# A helical minibinder against an anti-sigma factor antagonist

The starting design is a 63-residue minibinder that lays two helices against its target, an anti-sigma factor antagonist.

Target sequence: MDLSVSSTEQGAVTVVHVAGEIDVYTAPLLREVLDKQVAAGRTSLVVDLEKVTFMDSTGLGVLVGRLKLVRGQNGALRIVSAQERILKVFKITGLDKVFHIYPTVDEAVEASDSNSV

Starting binder: SSEEELREIRLFIALIIKMLDDIIRALEQGNKRRATALIDSLVDEVVDFIEENNEDDDDDDDD

Modelled complex:
Amino acid sequence: MDLSVSSTEQGAVTVVHVAGEIDVYTAPLLREVLDKQVAAGRTSLVVDLEKVTFMDSTGLGVLVGRLKLVRGQNGALRIVSAQERILKVFKITGLDKVFHIYPTVDEAVEASDSNSV
Amino acid sequence: SSEEELREIRLFIALIIKMLDDIIRALEQGNKRRATALIDSLVDEVVDFIEENNEDDDDDDDD
Repeated sequence: MDLSVSSTEQGAVTVVHVAGEIDVYTAPLLREVLDKQVAAGRTSLVVDLEKVTFMDSTGLGVLVGRLKLVRGQNGALRIVSAQERILKVFKITGLDKVFHIYPTVDEAVEASDSNSV
Repeated sequence: SSEEELREIRLFIALIIKMLDDIIRALEQGNKRRATALIDSLVDEVVDFIEENNEDDDDDDDD
């Protein structure tokens, strides 16, 4: 199965773009990329799932673990998805009450960027 | 706080339940290798949860 994970920086926010299928075979790649951002001191994260076509519980596990990690460092991890199939995975587990989920990357970045001067 | 601890426990249980559902679906599809990989992942999540609670040093006075 193919998973593509890349990152871009928008100000103080790091956007991690995910495309393909997140399952037990590919979730380690997602975990590795997120861990690399945190190790580099980038703890304001947006995980963009717009191009994700499938996600199982291992994907949820990675996201939960990384949320705990960044919260411990006063960071944030926000989710972008407008696909009902993906949103249902969050809703069934109650994780939609834990993650801040936005329909677009722009909205998630605006919410993450609290740099009001 | 007790509310945060309950929320974390609820999240962990929800994740485990979803992993079990994924395992059942893999078995129904005859995908034994995927089911085995998912079980291994489930065990890892449980071990991680147990280790986090065993190293619970939020209170640094006595423990």

Helix 1 of the binder runs across the target's S57, L60 and G61 and the neighbouring T93, L95 and V98. Helix 2 rests on the target loop carrying V24 and Y25 and forms salt bridges with target D56 and K68.

All structures and effects here come from a structure prediction model, and none is a binding measurement. Each trial mutates the binder and is compared with the reference, the best design up to that point.

## The middle of helix 1

What does L15M do, given that binder L15 sits against target S57, L60 and G61?

Predicted affinity falls, and the model cannot place the binder with confidence. Methionine is hydrophobic but longer and more flexible, so it may cover this surface less snugly than branched leucine.

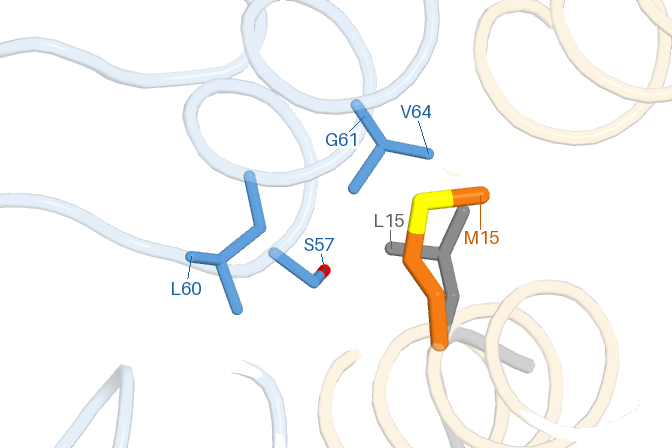
L15M beside target S57, L60, G61 and V64, with the old side chain gray, the new one orange and target residues blue. Each close-up shows one of several predicted models, with close polar atoms joined by dashes; a bond that most other predictions lack is treated as absent in the text.

How does L15Y fare, putting an aromatic ring where leucine meets the same target residues?

It is expected to hurt, and the binder's position becomes uncertain. Target G61 has no side chain, so the binder approaches the backbone closely here, probably leaving little room for tyrosine.

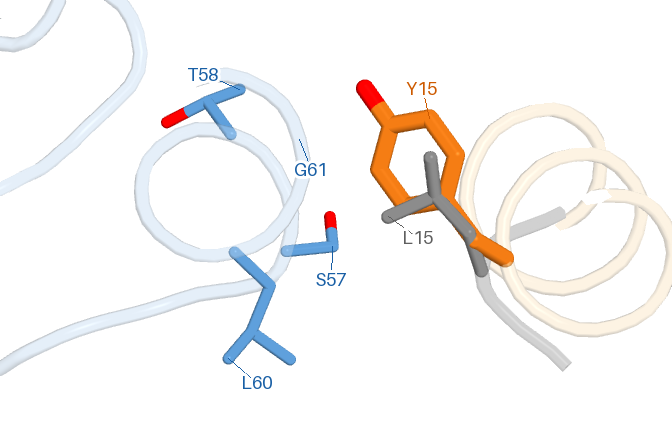
L15Y with target S57, T58, L60 and G61.

What about E8Q/L15W, which changes that leucine along with a glutamate that grazes target K68?

The variant is predicted to bind more weakly, with no reliable docking. Tryptophan may crowd the site and glutamine gives up a charge near a lysine, but the two effects cannot be separated.

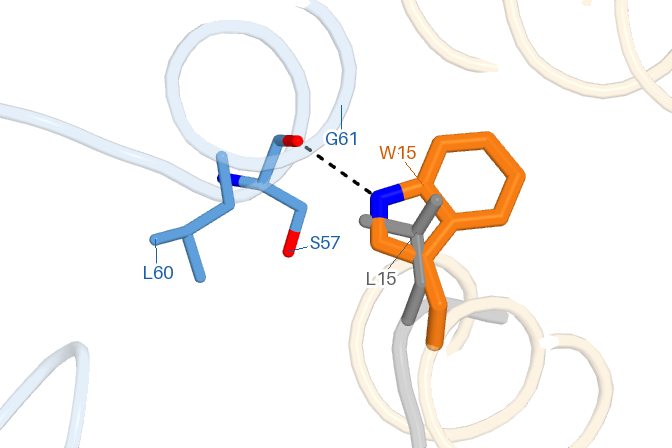
L15W with target S57, L60 and G61.

What follows from L15N/M19S, when both original side chains lean on target S57?

This is expected to be a weaker binder, and its orientation is unresolved. Two polar replacements probably strip nonpolar surface from the centre of the interface.

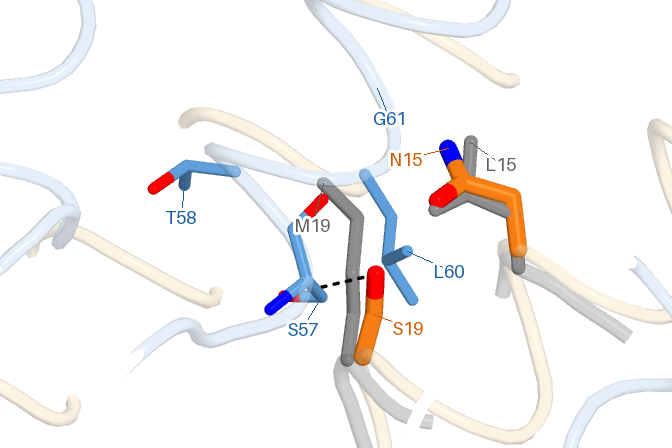
L15N/M19S with target S57, T58, L60 and G61.

## The ends of helix 1 and the face of helix 2

Binder D22 hydrogen-bonds to the backbone and side chain of target S57 while lying near the like-charged D56, and binder S41 brushes target V24 and T58. What does D22L/S41T do?

Predicted affinity drops, and no dependable complex emerges. Leucine removes the possible repulsion but cannot make the hydrogen bonds, which may matter more. S41T could also contribute.

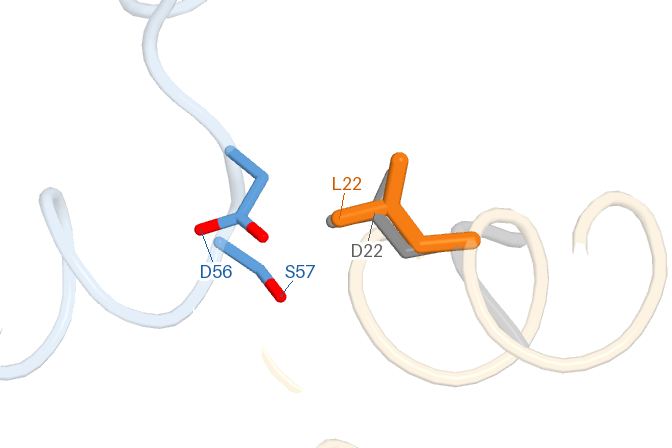
D22L with target D56 and S57, the variant overlaid on the earlier design's pose.

What is the effect of L38T/E52K, where binder L38 rests on target V24 and E52 pairs with target K68?

The pair is expected to hurt, leaving the binding arrangement in doubt. Threonine offers less hydrophobic surface, and lysine puts a positive charge where a salt bridge needs a negative one. Either could be responsible.

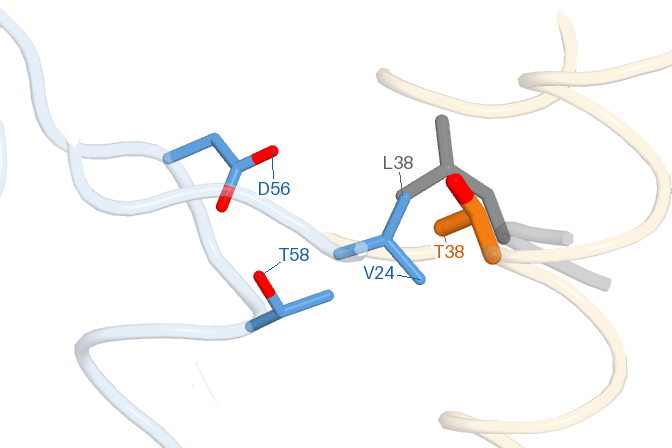
L38T with target V24, D56 and T58.

How does E8D/I13L compare, given that binder E8 only skims target K68 and I13 makes no lasting target contact?

It is predicted to bind more tightly and becomes the reference. Neither new residue holds a contact with the target, though binder R7 no longer lies close to the like-charged target R71. That relief, or leucine's greater preference for helices, might help, but the contacts give no firm explanation.

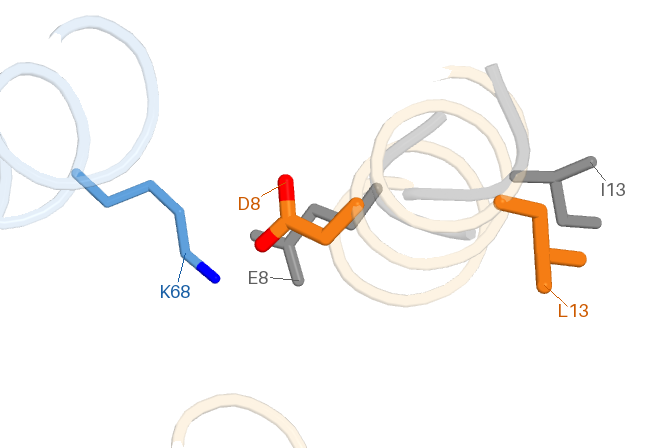
E8D/I13L with target K68.

Binder R34 forms a salt bridge with target D56 and a backbone hydrogen bond with Y25, while binder L38 covers target V24. What comes of R34K/L38M?

Predicted affinity falls, and the model is unsure where the binder sits. Charge and hydrophobicity are both preserved, so shape may matter: lysine lacks arginine's broad hydrogen-bonding head, and methionine lacks leucine's branch.

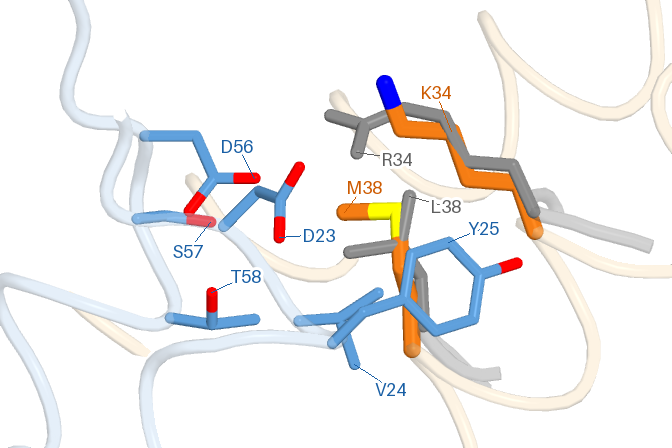
R34K/L38M with target D23, V24, Y25, D56, S57 and T58.

## Around target S57 and T93

What does L15T/M19H do to a binder whose L15 lies on target S57, L60 and G61 and whose M19 also meets S57?

It is expected to be a much weaker binder, with no trustworthy placement. Both replacements are more polar, and threonine is short and less suited to a helix, so the central packing probably suffers.

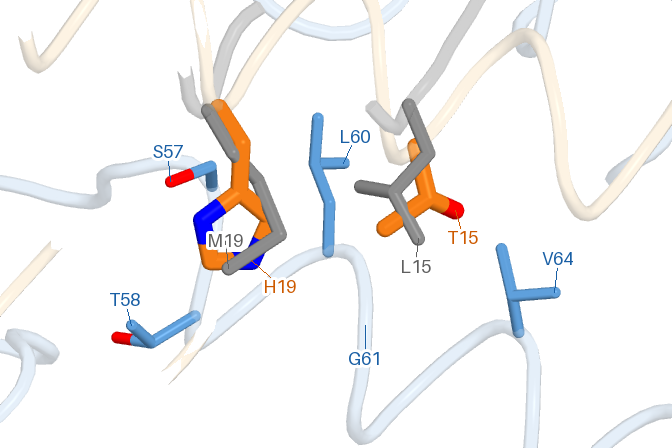
L15T/M19H with target S57, T58, L60, G61 and V64.

Binder K18 lies against target S57 and T93, R33 grazes target Y25, R34 bonds to target Y25 and D56, and E52 pairs with target K68. What happens with K18E/R33P/R34P/E52D?

Predicted affinity falls sharply, and the docking is uncertain. Consecutive prolines probably disrupt helix 2, and proline cannot replace arginine's salt bridge. The charge reversal at 18 and the shorter acid at 52 cannot be judged separately.

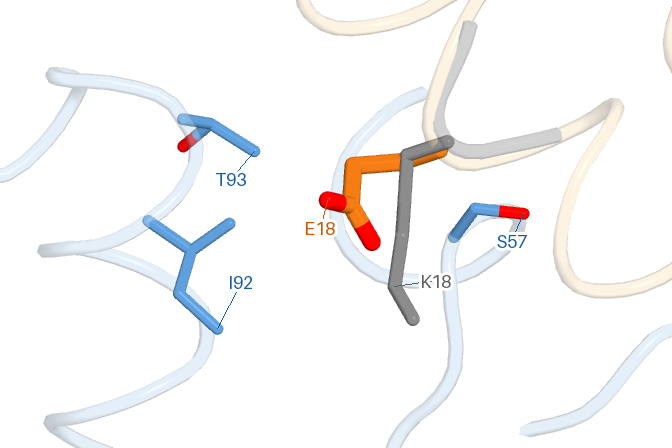
K18E with target S57, I92 and T93.

What about L11I/A14L, where binder L11 now rests on target V98 and A14 only just reaches target T93?

The pair is expected to help and is carried forward. I11 contacts target V64 and L95 as well as V98, while L14 still only brushes T93. A better fit to this hydrophobic patch is a plausible reason, although neither mutation is tested alone.

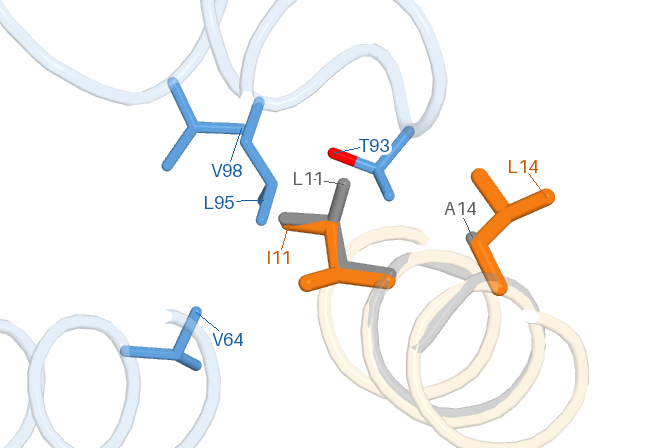
L11I/A14L with target V64, T93, L95 and V98.

How does M19F fare, replacing the methionine that leans on target S57?

Predicted affinity rises, and this variant is the new reference. F19 covers target T58 as well as S57; elsewhere, binder D8 settles against target K68 and L15 loses its contact with S57. The flat, nonpolar ring seems to suit the start of this target helix, consistent with the setbacks in variants carrying serine or histidine here.

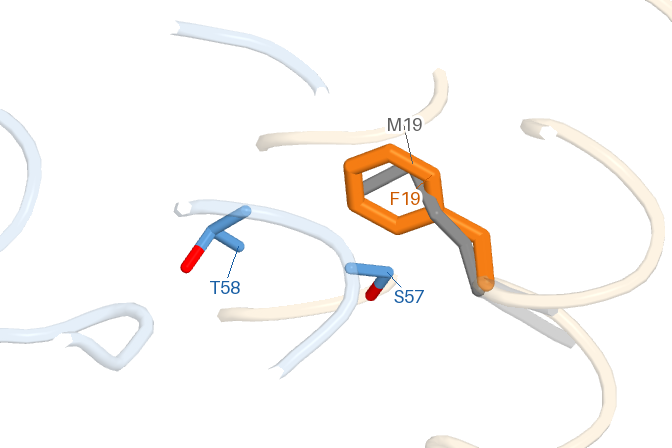
M19F with target S57 and T58.

## The rim and the positions beyond it

What does I9L/D44G change, when neither binder residue has a persistent contact with the target?

The variant is predicted to bind more weakly. The new residues also stay clear of the target, while binder L14 gains contact with target T93 and D8 loses it with K68. Glycine may destabilise helix 2, an indirect effect that contacts would not show.

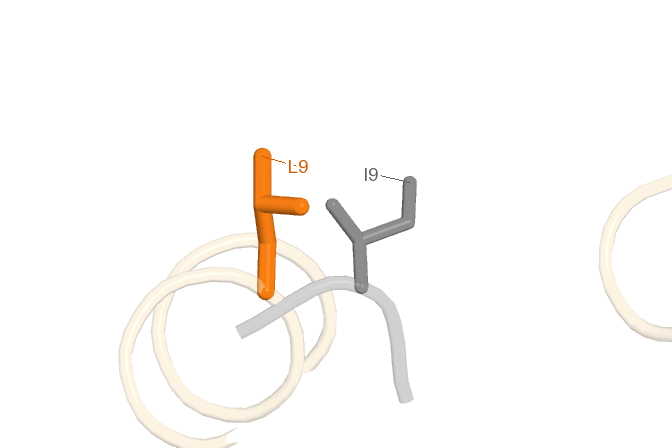
I9L, with no target residue close enough to draw.

Binder K18 lies on target S57 and T93, and R33 skims target Y25. What is the result of K18I/R33K?

Predicted affinity is about the same, so the reference stays. I18 adds contacts with target L60 and L95, and K33 still skims Y25. Binder L14 also meets target T93 and G94, and binder R7 meets target R71. More contact evidently need not improve the prediction, and position 18 seems not to require a positive charge.

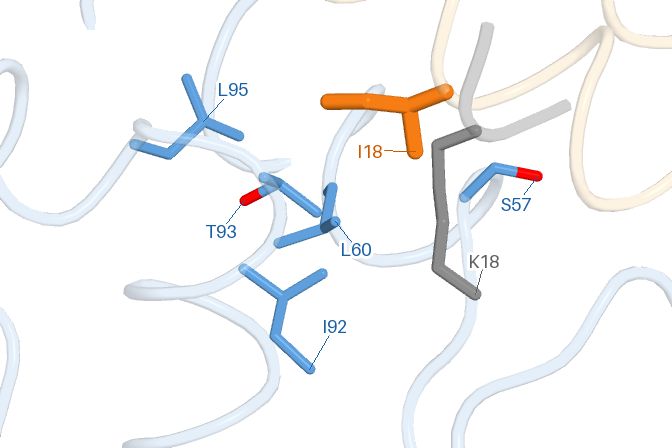
K18I with target S57, L60, I92, T93 and L95.

What about L6R/K18A/I24R/R25E, in which only K18, lying on target S57 and T93, starts with a steady contact?

This set is expected to give a stronger binder and is kept. A18 lightly touches target S57, L60 and T93, and the other new residues stay off the target. Alanine may avoid confining a charge at the interface, and replacing hydrophobic residues with arginines may suit the binder's surface, but no single mutation can be credited.

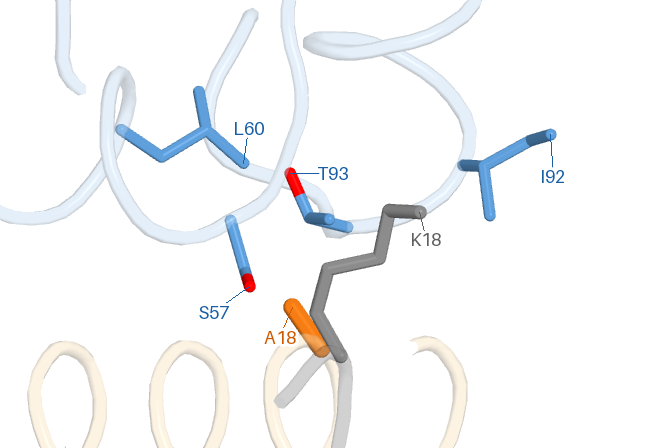
K18A with target S57, L60, I92 and T93.

What does I17R/D21R do at two helix 1 positions that have no sustained contact with the target?

It is predicted to bind more tightly and takes over as the reference. R17 hydrogen-bonds to the backbone of target T93 and R21 to that of I92, while binder E45 comes against target G61. Long arginines can reach the carbonyls exposed at the end of a helix, which may explain the gain.

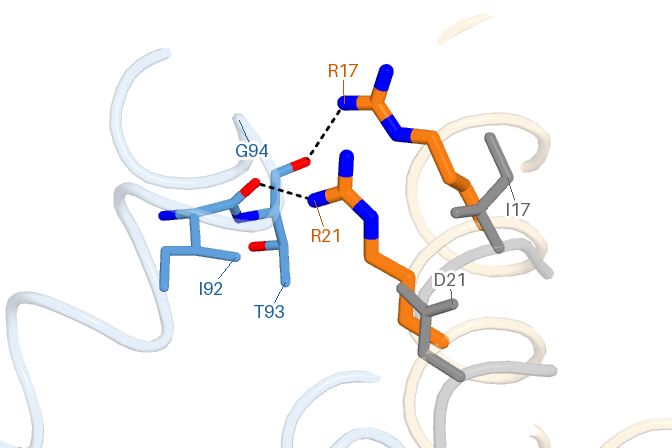
I17R/D21R with target I92, T93 and G94.

How does S41A/V46I compare, given that binder S41 brushes target V24 and T58 and V46 stays off the target?

Predicted affinity hardly moves, and the mutations are not kept. A41 makes the same light contacts and I46 makes no steady ones, suggesting that the serine hydroxyl contributes little.

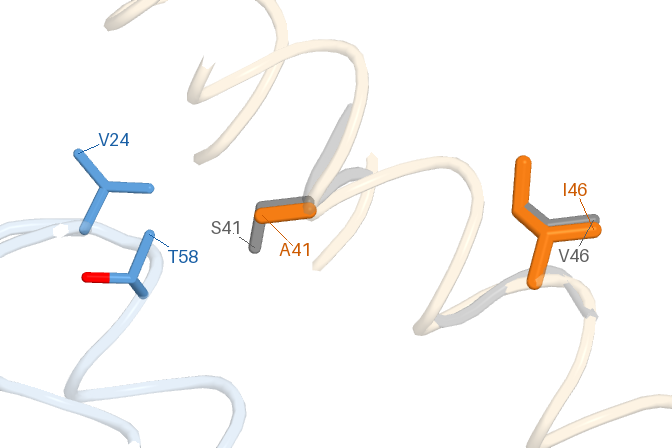
S41A/V46I with target V24 and T58.

What follows from I16A/D63Q, which changes a helix 1 residue and the end of the binder's acidic tail, neither in steady contact with the target?

It is expected neither to help nor to hurt, and the reference stands. The new residues remain off the target. Binder D8 loses its packing and salt bridge with target K68, and R17 its bond to target T93, so these contacts may be dispensable.

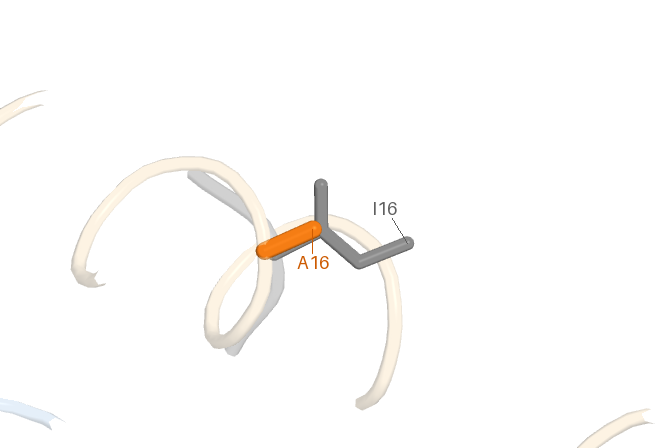
I16A, with no target residue near enough to show.

## The complete interface

The best design is the one reached with I17R/D21R. It carries L6R/E8D/L11I/I13L/A14L/I17R/K18A/M19F/D21R/I24R/R25E, has a confidently modelled interface, and is predicted to bind far more tightly than the starting design.

Final binder: SSEEERRDIRIFLLLIRAFLRDIREALEQGNKRRATALIDSLVDEVVDFIEENNEDDDDDDDD

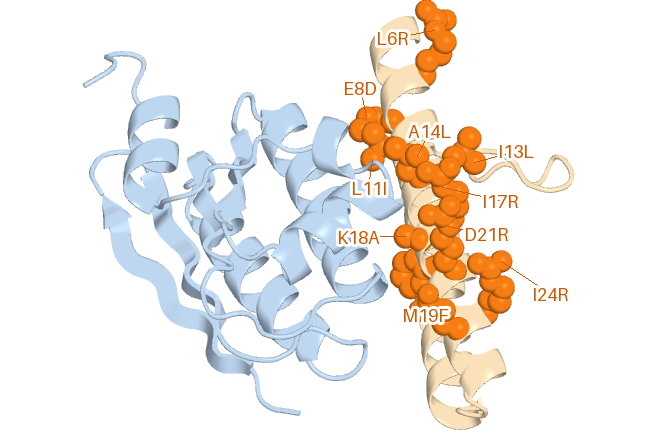
The final complex, with the target pale blue, the binder pale orange and side chains that differ from the start as orange spheres.

The predictions favor a nonpolar stripe along the binder's helix 1: I11 on target V64 and V98, L14 on L95, L15 on L60 and G61, and F19 on S57 and T58. Leucine is preferred at 15, where every variant with a replacement lowers predicted affinity. Position 18, beside target T93, accommodates alanine or isoleucine.

Around that stripe, they favor polar side chains with specific partners. Binder D22 hydrogen-bonds to target S57, and R17 and R21 reach the backbone of target T93 and I92. Binder R34 pairs with target D56, D48 with target R31, and D8 and E52 with target K68. On helix 2, binder A37 rests on target V24, and leucine is the safer choice at 38. Support for most of these comes from combined mutations or modelled contacts alone.

The predictions argue against aromatic residues at 15, polar residues at 15 and 19, giving up the D22, R34 or E52 interactions, and putting proline or glycine into helix 2.